User: The target is RelE.

Target sequence: MSQYKIEFLKTAEKEFYQLPKEIQKRIANKLESLTINPYPSDVKALKNGEGRLRVRVGDYRMIYRVENDRLVILIIKVGHRKNIYRD

Starting antibody Fv, numbered sequentially along each chain: VH: QVQLQQSGPRLVRPSQTLSLTCAISGDSITNSSARWSWIRQSPSRGLEWLGRTVFLQYWRNKYAVSVESRITVNPDTSRNQFTLQLNSVTPEDTALYYCARVANTEEMWRVADYWGQGTLVTVSS VL: QSALTQPASVSGSPGQSITISCTGTSSGFVGIDLVHWYQQHPDKAPKVLLYEVDKRISGVSSRFSGSKSGNTASLTISGLQAEDQADYHCQSVRGISTLVFGGGTKLTVL

Here is the predicted structure of the unmutated complex.
């Protein structure tokens, strides 16, 4: 079984650290699960997202891409469901 | 009650492999709410997390960047223990080595709640 | 690049209150309200006192309390006793799974 590394875009890292601390804990645990299986049952591919995937953590969403050539899960965006698709 | 008992040699020569064992009683190494970790302590660096293994459907390892090219943490389910291997040691690896259980529950998130007794390892020719 | 900064030493007299700080940077750091505190007596392994800033482990005296302001968490020991002489470490998490410790603070009770 391949094991993936987690990387954040700089903007996504900033978004992550600004989240409520309970959500940060839950996202960190979700990310550990993604390193085992980057395609969990709740994943959704974004239309016209060029391989971008989305998962849920409560009312929050995380957008990422799987870079299989490097075995990396790249975190692109993190935020509340009401705000994450804005801009 | 969880107890962690360490064993292994206290003197290692430069360029050789440091190898330590941590035996677990009062918990299972496959407890998915625990991260079975190695932490070392030196006067110059203080406490330094080295890495851990955890059972999440499969064994998952994560290592500190400073040692990731030289470290392996191996679980042994039949003996309920885990080991540290640190290759190509130098005198800079002289430290007091601890194994620890790092709890990962909703209440206690990433807290090292049980520690082994410590093993002072000297790297010297 | 988040780091946890503690003073190297702090001293106090029996009965006084002392405070040990743990400062993270404003970026790259898992929030300061996920900081844990450990006490380490000479020749002993560290042992957790507080987790998530201000939550005491069962059996820890209420003389030990935690707080935060801005990027700084603080451990306060009131009614200082000789047995409180020890090293104190703060700890948080960088990224999703890397534990990061402060440099440690030696408390001397005079």
């Amino acid at each position: 079984m391949s094991q993936y590394k987690i990387e954040f875009l700089k903007t996504a890292e900033k978004e992550f650290y600004q989240l409520p601390k309970e959500i940060q804990k839950r996202i960190a645990n979700k990310l550990e699960s993604l390193t085992i299986n980057p395609y969990p049952s709740d994943v959704k591919a974004l239309k016209n997202g060029e391989g971008r995937l989305r998962v849920r953590v409560g009312d929050y969403r995380m957008i990422y891409r799987v870079e299989n050539d490097r075995l990396v899960i790249l975190i692109i965006k993190v935020g509340h469901r009401k705000n994450i698709y804005r801009d | 009650q969880v107890q962690l008992q360490q064993s292994g040699p206290r003197l290692v020569r430069p360029s050789q492999t440091l190898s330590l064992t941590c035996a677990i009683s009062g918990d299972s190494i496959t407890n998915s709410s625990a991260r079975w970790s190695w932490i070392r302590q030196s006067p110059s660096r203080g406490l330094e997390w080295l890495g851990r293994t955890v059972f999440l459907q499969y064994w998952r390892n994560k290592y500190a960047v400073s040692v990731e090219s030289r470290i392996t943490v191996n679980p042994d389910t039949s003996r309920n223990q885990f080991t540290l291997q640190l290759n190509s040691v130098t005198p800079e690896d002289t430290a007091l080595y601890y194994c620890a259980r790092v709890a990962n529950t909703e209440e206690m998130w990433r807290v090292a709640d049980y520690w082994g007794q410590g093993t002072l390892v000297t790297v010297s020719s | 690049q988040s780091a946890l900064t503690q003073p190297a030493s702090v001293s106090g007299s029996p009965g006084q209150s002392i405070t040990i700080s743990c400062t993270g940077t404003s970026s790259g750091f898992v929030g300061i309200d996920l900081v844990h505190w450990y006490q380490q007596h000479p020749d002993k392994a560290p042992k957790v006192l507080l987790y998530e800033v201000d939550k005491r482990i069962s059996g820890v005296s209420s003389r030990f309390s935690g707080s935060k302001s801005g990027n700084t968490a603080s451990l306060t020991i009131s009614g200082l006793q000789a047995e409180d002489q020890a090293d104190y470490h703060c700890q948080s998490v960088r990224g999703i799974s890397t534990l990061v410790f402060g440099g440690g603070t030696k408390l001397t009770v005079l």

Reply: All structures and outcomes here are computed predictions, not laboratory measurements.

User: What does heavy-chain Y58R do?

Reply: It is computed to be neutral, so the starting design remains the parent. In CDR-H2, Y58 rests against target M1, whereas arginine only grazes target I36. Heavy-chain R60 also loses contact with target Q3.

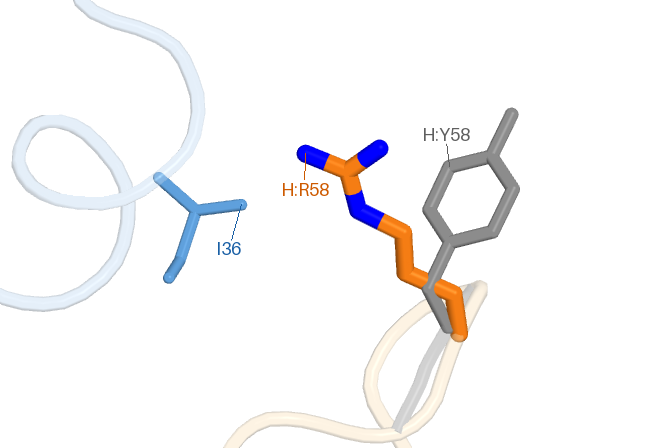
Heavy-chain Y58R near target I36, with the old binder overlaid on the new pose, the old side chain gray, the new one orange and target residues blue. Here and below, any dashes link polar atoms that lie close in one sampled model; some don't hold up in repeat predictions, and the text doesn't count them.

User: And light-chain L34I?

Reply: The prediction is essentially unchanged. Leucine at this CDR-L1 position lies against target K25. Isoleucine reaches target K21 as well, but neither hydrocarbon side chain can pair with the lysines' charges.

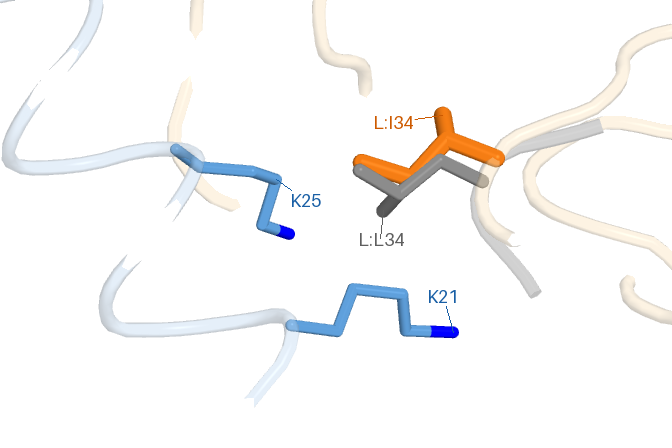
Light-chain L34I beside target K21 and K25.

User: How does light-chain S97T fare?

Reply: It comes out neutral. The CDR-L3 serine only brushes target E32, and threonine keeps no steady contact, so there seems little to lose.

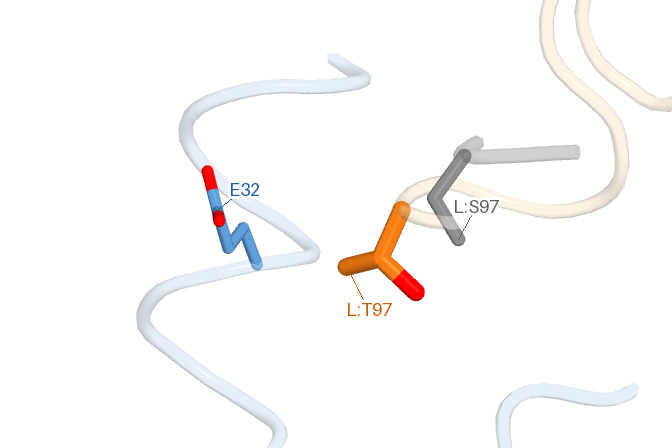
Light-chain S97T with target E32.

User: What about light-chain F29I?

Reply: This design is level with the parent. Both CDR-L1 side chains just skim target Y17. The neighboring light-chain G28 gains a backbone hydrogen bond to that tyrosine, without evident benefit.

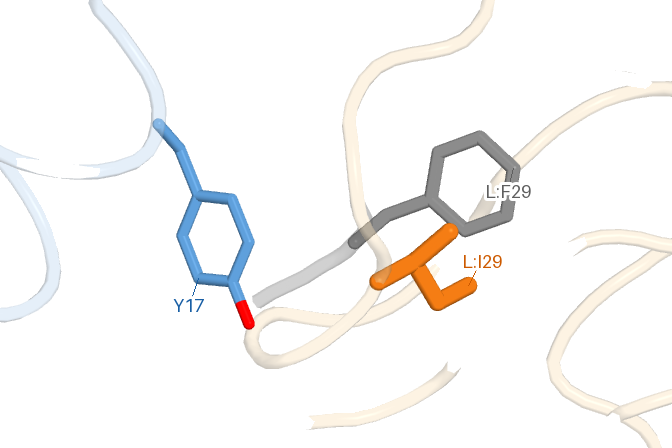
Light-chain F29I near target Y17.

User: What happens with light-chain L34V?

Reply: No real change is computed. The shorter valine gives up leucine's packing against target K25, and heavy-chain R60 loses target Q3, suggesting that neither contact contributes much.

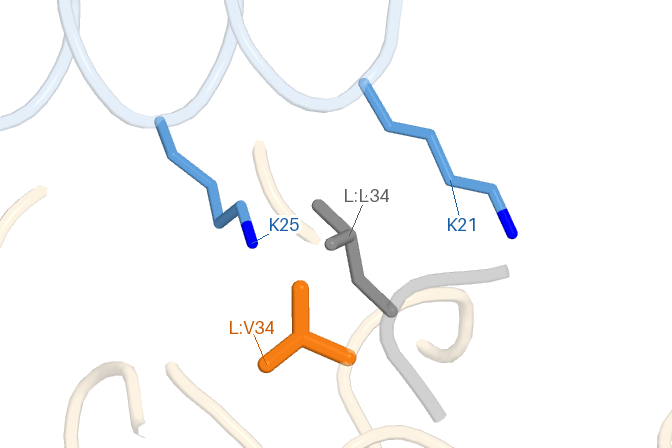
Light-chain L34V with target K21 and K25.

User: And light-chain G28D?

Reply: Its computed effect is negligible. The CDR-L1 glycine lies at the fringe of target E13 and Y17, and aspartate finds no lasting partner for its charge.

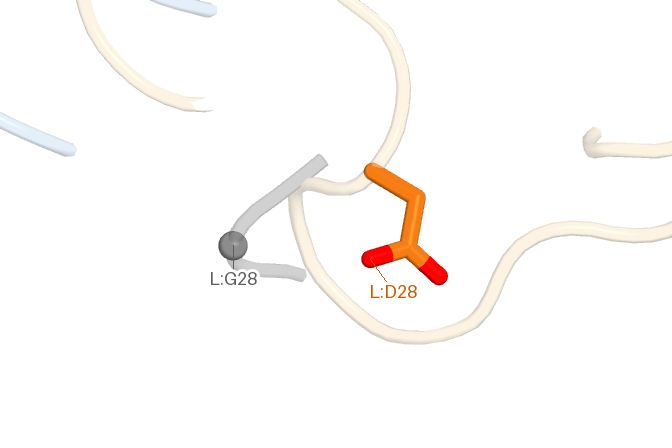
Light-chain G28D, with the old binder overlaid on the new pose and no target residue near enough to draw.

User: What does light-chain L34Y give?

Reply: It is computed to be neutral. Tyrosine retains packing against target K25 and adds packing and a hydrogen bond with target Q24. Losses elsewhere may offset this: heavy-chain R60 leaves target Q3, and heavy-chain W109 loses its hydrogen bond to target N29.

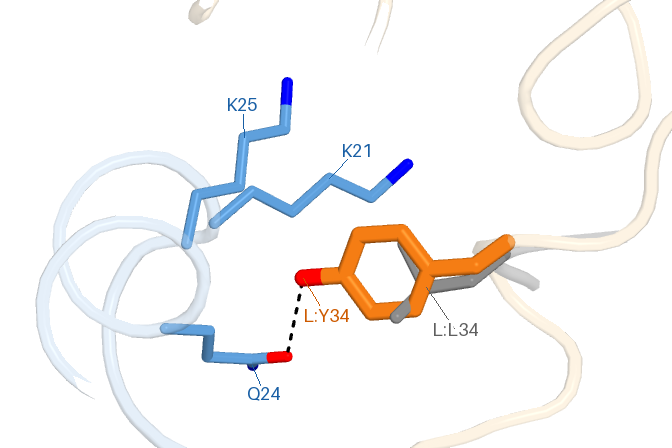
Light-chain L34Y near target K21, Q24 and K25, with the old binder overlaid on the new pose.

User: How about heavy-chain R35K?

Reply: The design fares about as well as the parent. Lysine preserves the salt bridge from CDR-H1 to target E32, so either positive side chain appears to serve. Meanwhile, heavy-chain R60 loses its contacts with target Q3 and I36.

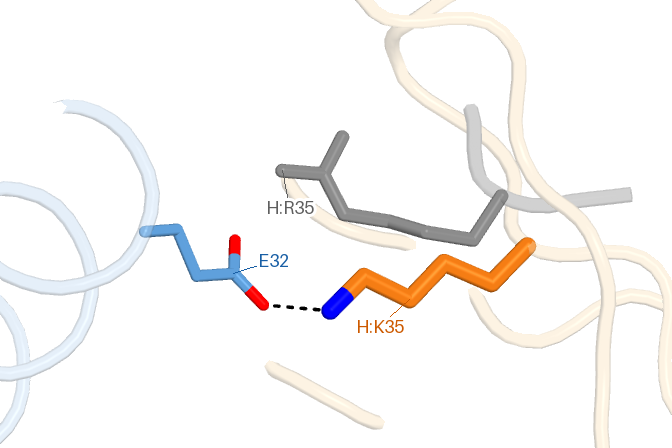
Heavy-chain R35K beside target E32.

User: And heavy-chain R60A?

Reply: This mutation is computed to be strongly favorable, and the design becomes the parent. In CDR-H2, arginine lies against target Q3 and I36. Alanine keeps only the I36 contact, while heavy-chain L56 now settles against target E32.

A small nonpolar side chain plausibly suits the hydrophobic isoleucine better than a bulky charged one and lets the loop seat more closely. Shedding the target Q3 contact is unlikely to be the whole reason, since several neutral designs also lose it.

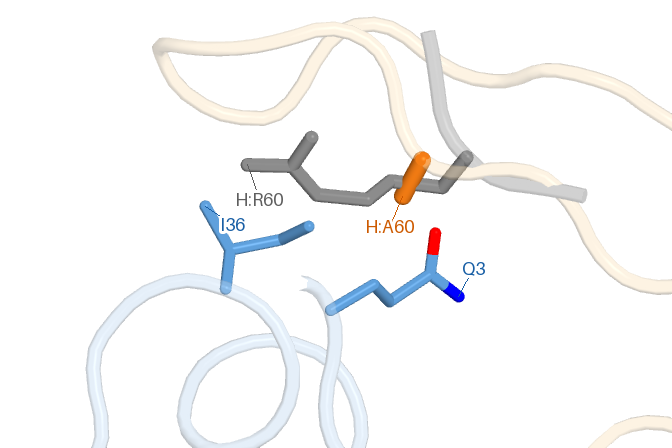
Heavy-chain R60A with target Q3 and I36.

User: On that parent, what does light-chain L34D do?

Reply: It is computed to make little difference. Aspartate replaces leucine's packing against target K25 with salt bridges to target K21 and K25. Heavy-chain W109 also gains packing with target N29, and light-chain F29 with target Y17. These contacts do not explain the flat result.

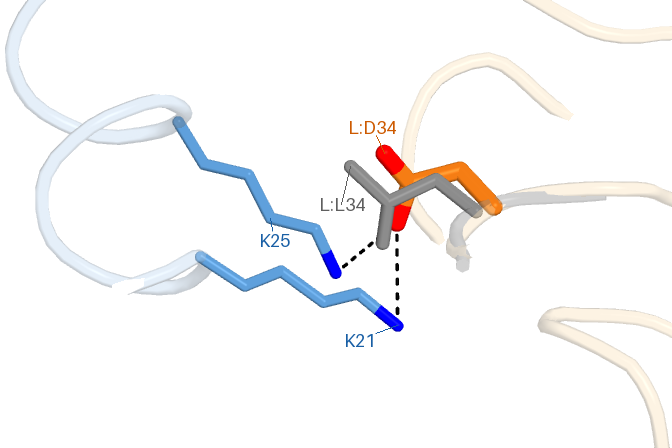
Light-chain L34D beside target K21 and K25.

User: What about light-chain G31N?

Reply: The outcome is neutral. Glycine has no steady contact from this CDR-L1 position, while asparagine meets target Q24. Light-chain F29 adds packing and a backbone hydrogen bond with target Y17, and light-chain E52 forms a salt bridge to target K21. More contacts need not improve a design, perhaps because polar groups must shed water to make them.

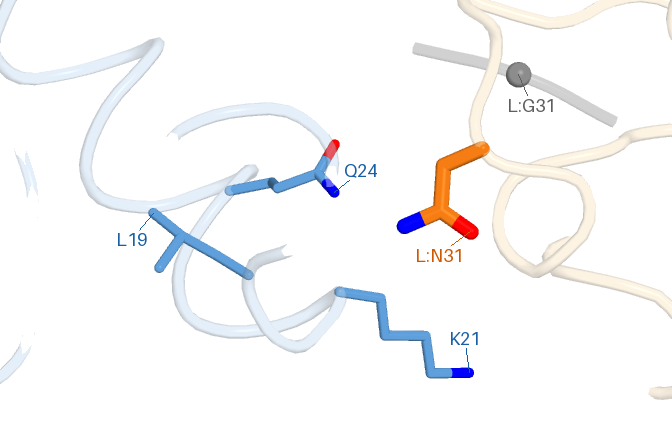
Light-chain G31N near target L19, K21 and Q24.

User: How does heavy-chain Y58R fare with A60 in place?

Reply: Here it is computed to be favorable, and it joins heavy-chain R60A in the parent. Tyrosine only packs against target I36. Arginine lies along target M1 and I36 and hydrogen-bonds to the backbones of target M1, S2 and I36, a role suited to its several donor groups.

The same mutation is neutral beside heavy-chain R60, so removing that nearby bulk and positive charge may be what lets R58 settle in.

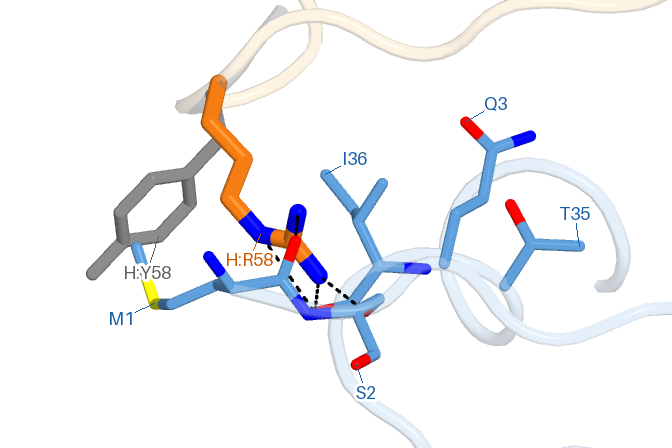
Heavy-chain Y58R among target M1, S2, Q3, T35 and I36.

User: And light-chain G31N on this parent?

Reply: Again it is computed to be neutral. Asparagine hydrogen-bonds to target Q24, where glycine has no partner. Light-chain E52 pairs with target K21 and light-chain I96 meets target F8, but light-chain K55 also approaches target K21, a repulsion that may cancel the gains.

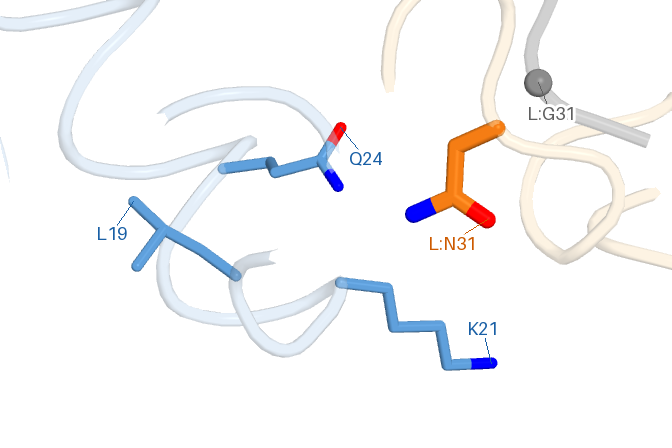
Light-chain G31N with target L19, K21 and Q24.

User: What does light-chain F29K do?

Reply: It leaves the prediction about where it is. In this parent, phenylalanine rests against target E13 and Y17, whereas lysine merely grazes E13. The aromatic packing therefore looks dispensable.

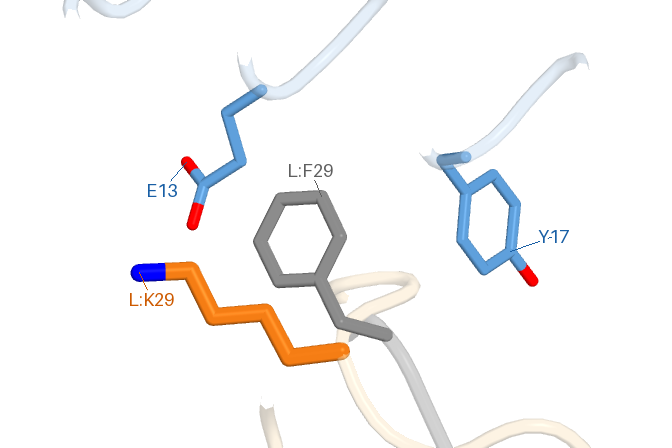
Light-chain F29K near target E13 and Y17.

User: How about light-chain E52D?

Reply: Neither gain nor loss is computed. The shorter CDR-L2 side chain loses the salt bridge to target K25 and stays near the like-charged target E22. Why this costs nothing is unclear from the contacts.

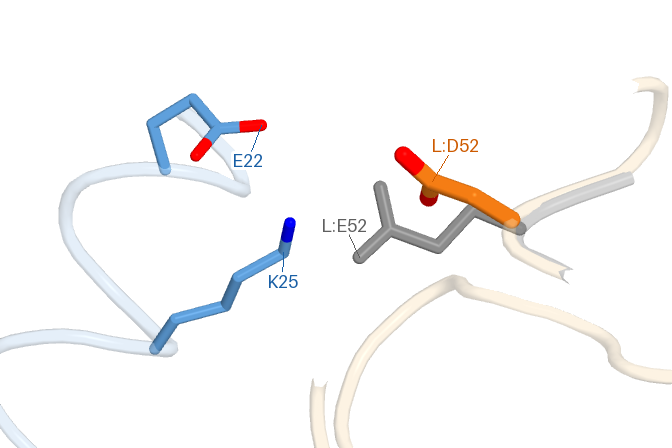
Light-chain E52D with target E22 and K25.

User: And light-chain D33Y?

Reply: This design ties with the parent. Aspartate and tyrosine both lie against target K21, suggesting that this CDR-L1 contact does not depend on a negative charge.

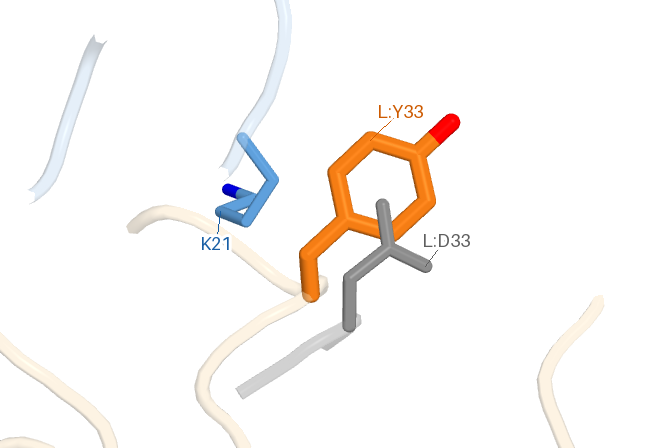
Light-chain D33Y beside target K21.

User: What happens with heavy-chain L56F?

Reply: Its effect is computed to be neutral. Phenylalanine keeps leucine's CDR-H2 contact with target E32 and extends to target I36, while light-chain S97 gains packing with target E32. Leucine apparently supplies enough bulk already.

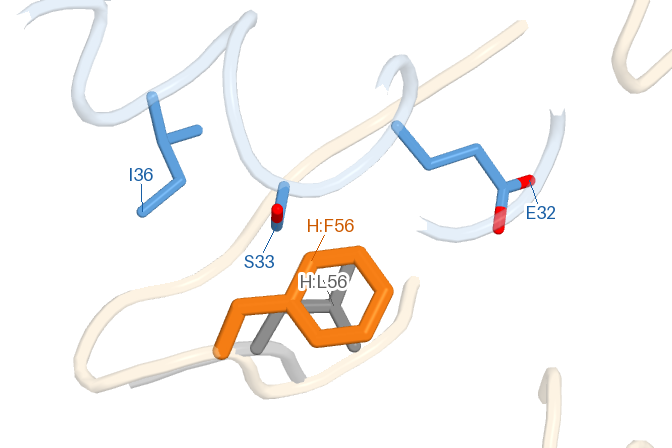
Heavy-chain L56F near target E32, S33 and I36.

User: What about light-chain L34E?

Reply: It is computed to be favorable and is carried forward. Where leucine only packs against target K25, glutamate both packs and forms salt bridges with target K21 and K25, though it sits near the like-charged target E22. Light-chain I32 gains contact with target Q24 and K25, light-chain I96 meets target F16, and light-chain E52 is no longer close to target E22. Heavy-chain W109 loses its hydrogen bond to target N29.

Isoleucine, valine and tyrosine are neutral here, as is aspartate despite bridging the same lysines. Charge combined with longer reach may therefore be what matters, although those designs have different parents.

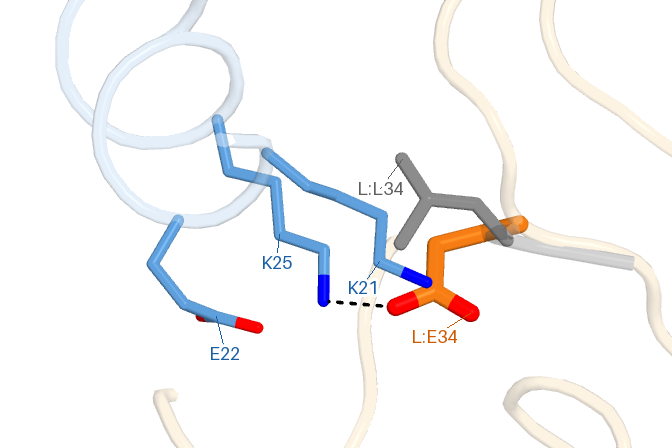
Light-chain L34E with target K21, E22 and K25.

User: Which design is best overall?

Reply: The one combining heavy-chain R60A, heavy-chain Y58R and light-chain L34E, which is computed to be far more favorable than the start.

Its sequence: VH: QVQLQQSGPRLVRPSQTLSLTCAISGDSITNSSARWSWIRQSPSRGLEWLGRTVFLQRWANKYAVSVESRITVNPDTSRNQFTLQLNSVTPEDTALYYCARVANTEEMWRVADYWGQGTLVTVSS VL: QSALTQPASVSGSPGQSITISCTGTSSGFVGIDEVHWYQQHPDKAPKVLLYEVDKRISGVSSRFSGSKSGNTASLTISGLQAEDQADYHCQSVRGISTLVFGGGTKLTVL

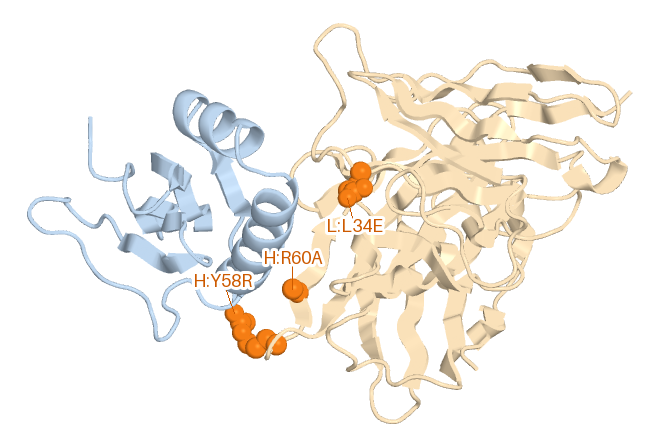
The whole final complex, with RelE pale blue, the antibody pale orange and the side chains that differ from the start as orange spheres.

User: What does RelE want from a binder?

Reply: Near target M1 and I36, the predictions favor a small side chain, alanine, at heavy-chain 60, together with an arginine at heavy-chain 58 that hydrogen-bonds to the target backbone. At target K21 and K25, they favor a long acidic side chain, glutamate, at light-chain 34.

Between these sites, the confidently modelled interface surrounds the helical target residue E32 with positive charge from heavy-chain R35, R52 and R110, with lysine tolerated at 35. Heavy-chain N104 and R110 hydrogen-bond to target N29. Hydrophobic packing comes from heavy-chain W109 against target K25 and A28, and light-chain I96 against target I6, F16, A28 and L31. Apart from R35, these binder residues are not varied, so their importance is inferred from contacts alone.

No mutation here is computed to be unfavorable, so the clearest thing to avoid is keeping the bulky arginine at heavy-chain 60. The predictions also give no reward for uncharged swaps at light-chain 34 or for the changes at light-chain 28, 29, 31 and 33. They favor matching charge and size together, and revisiting a neutral mutation once its neighbor changes.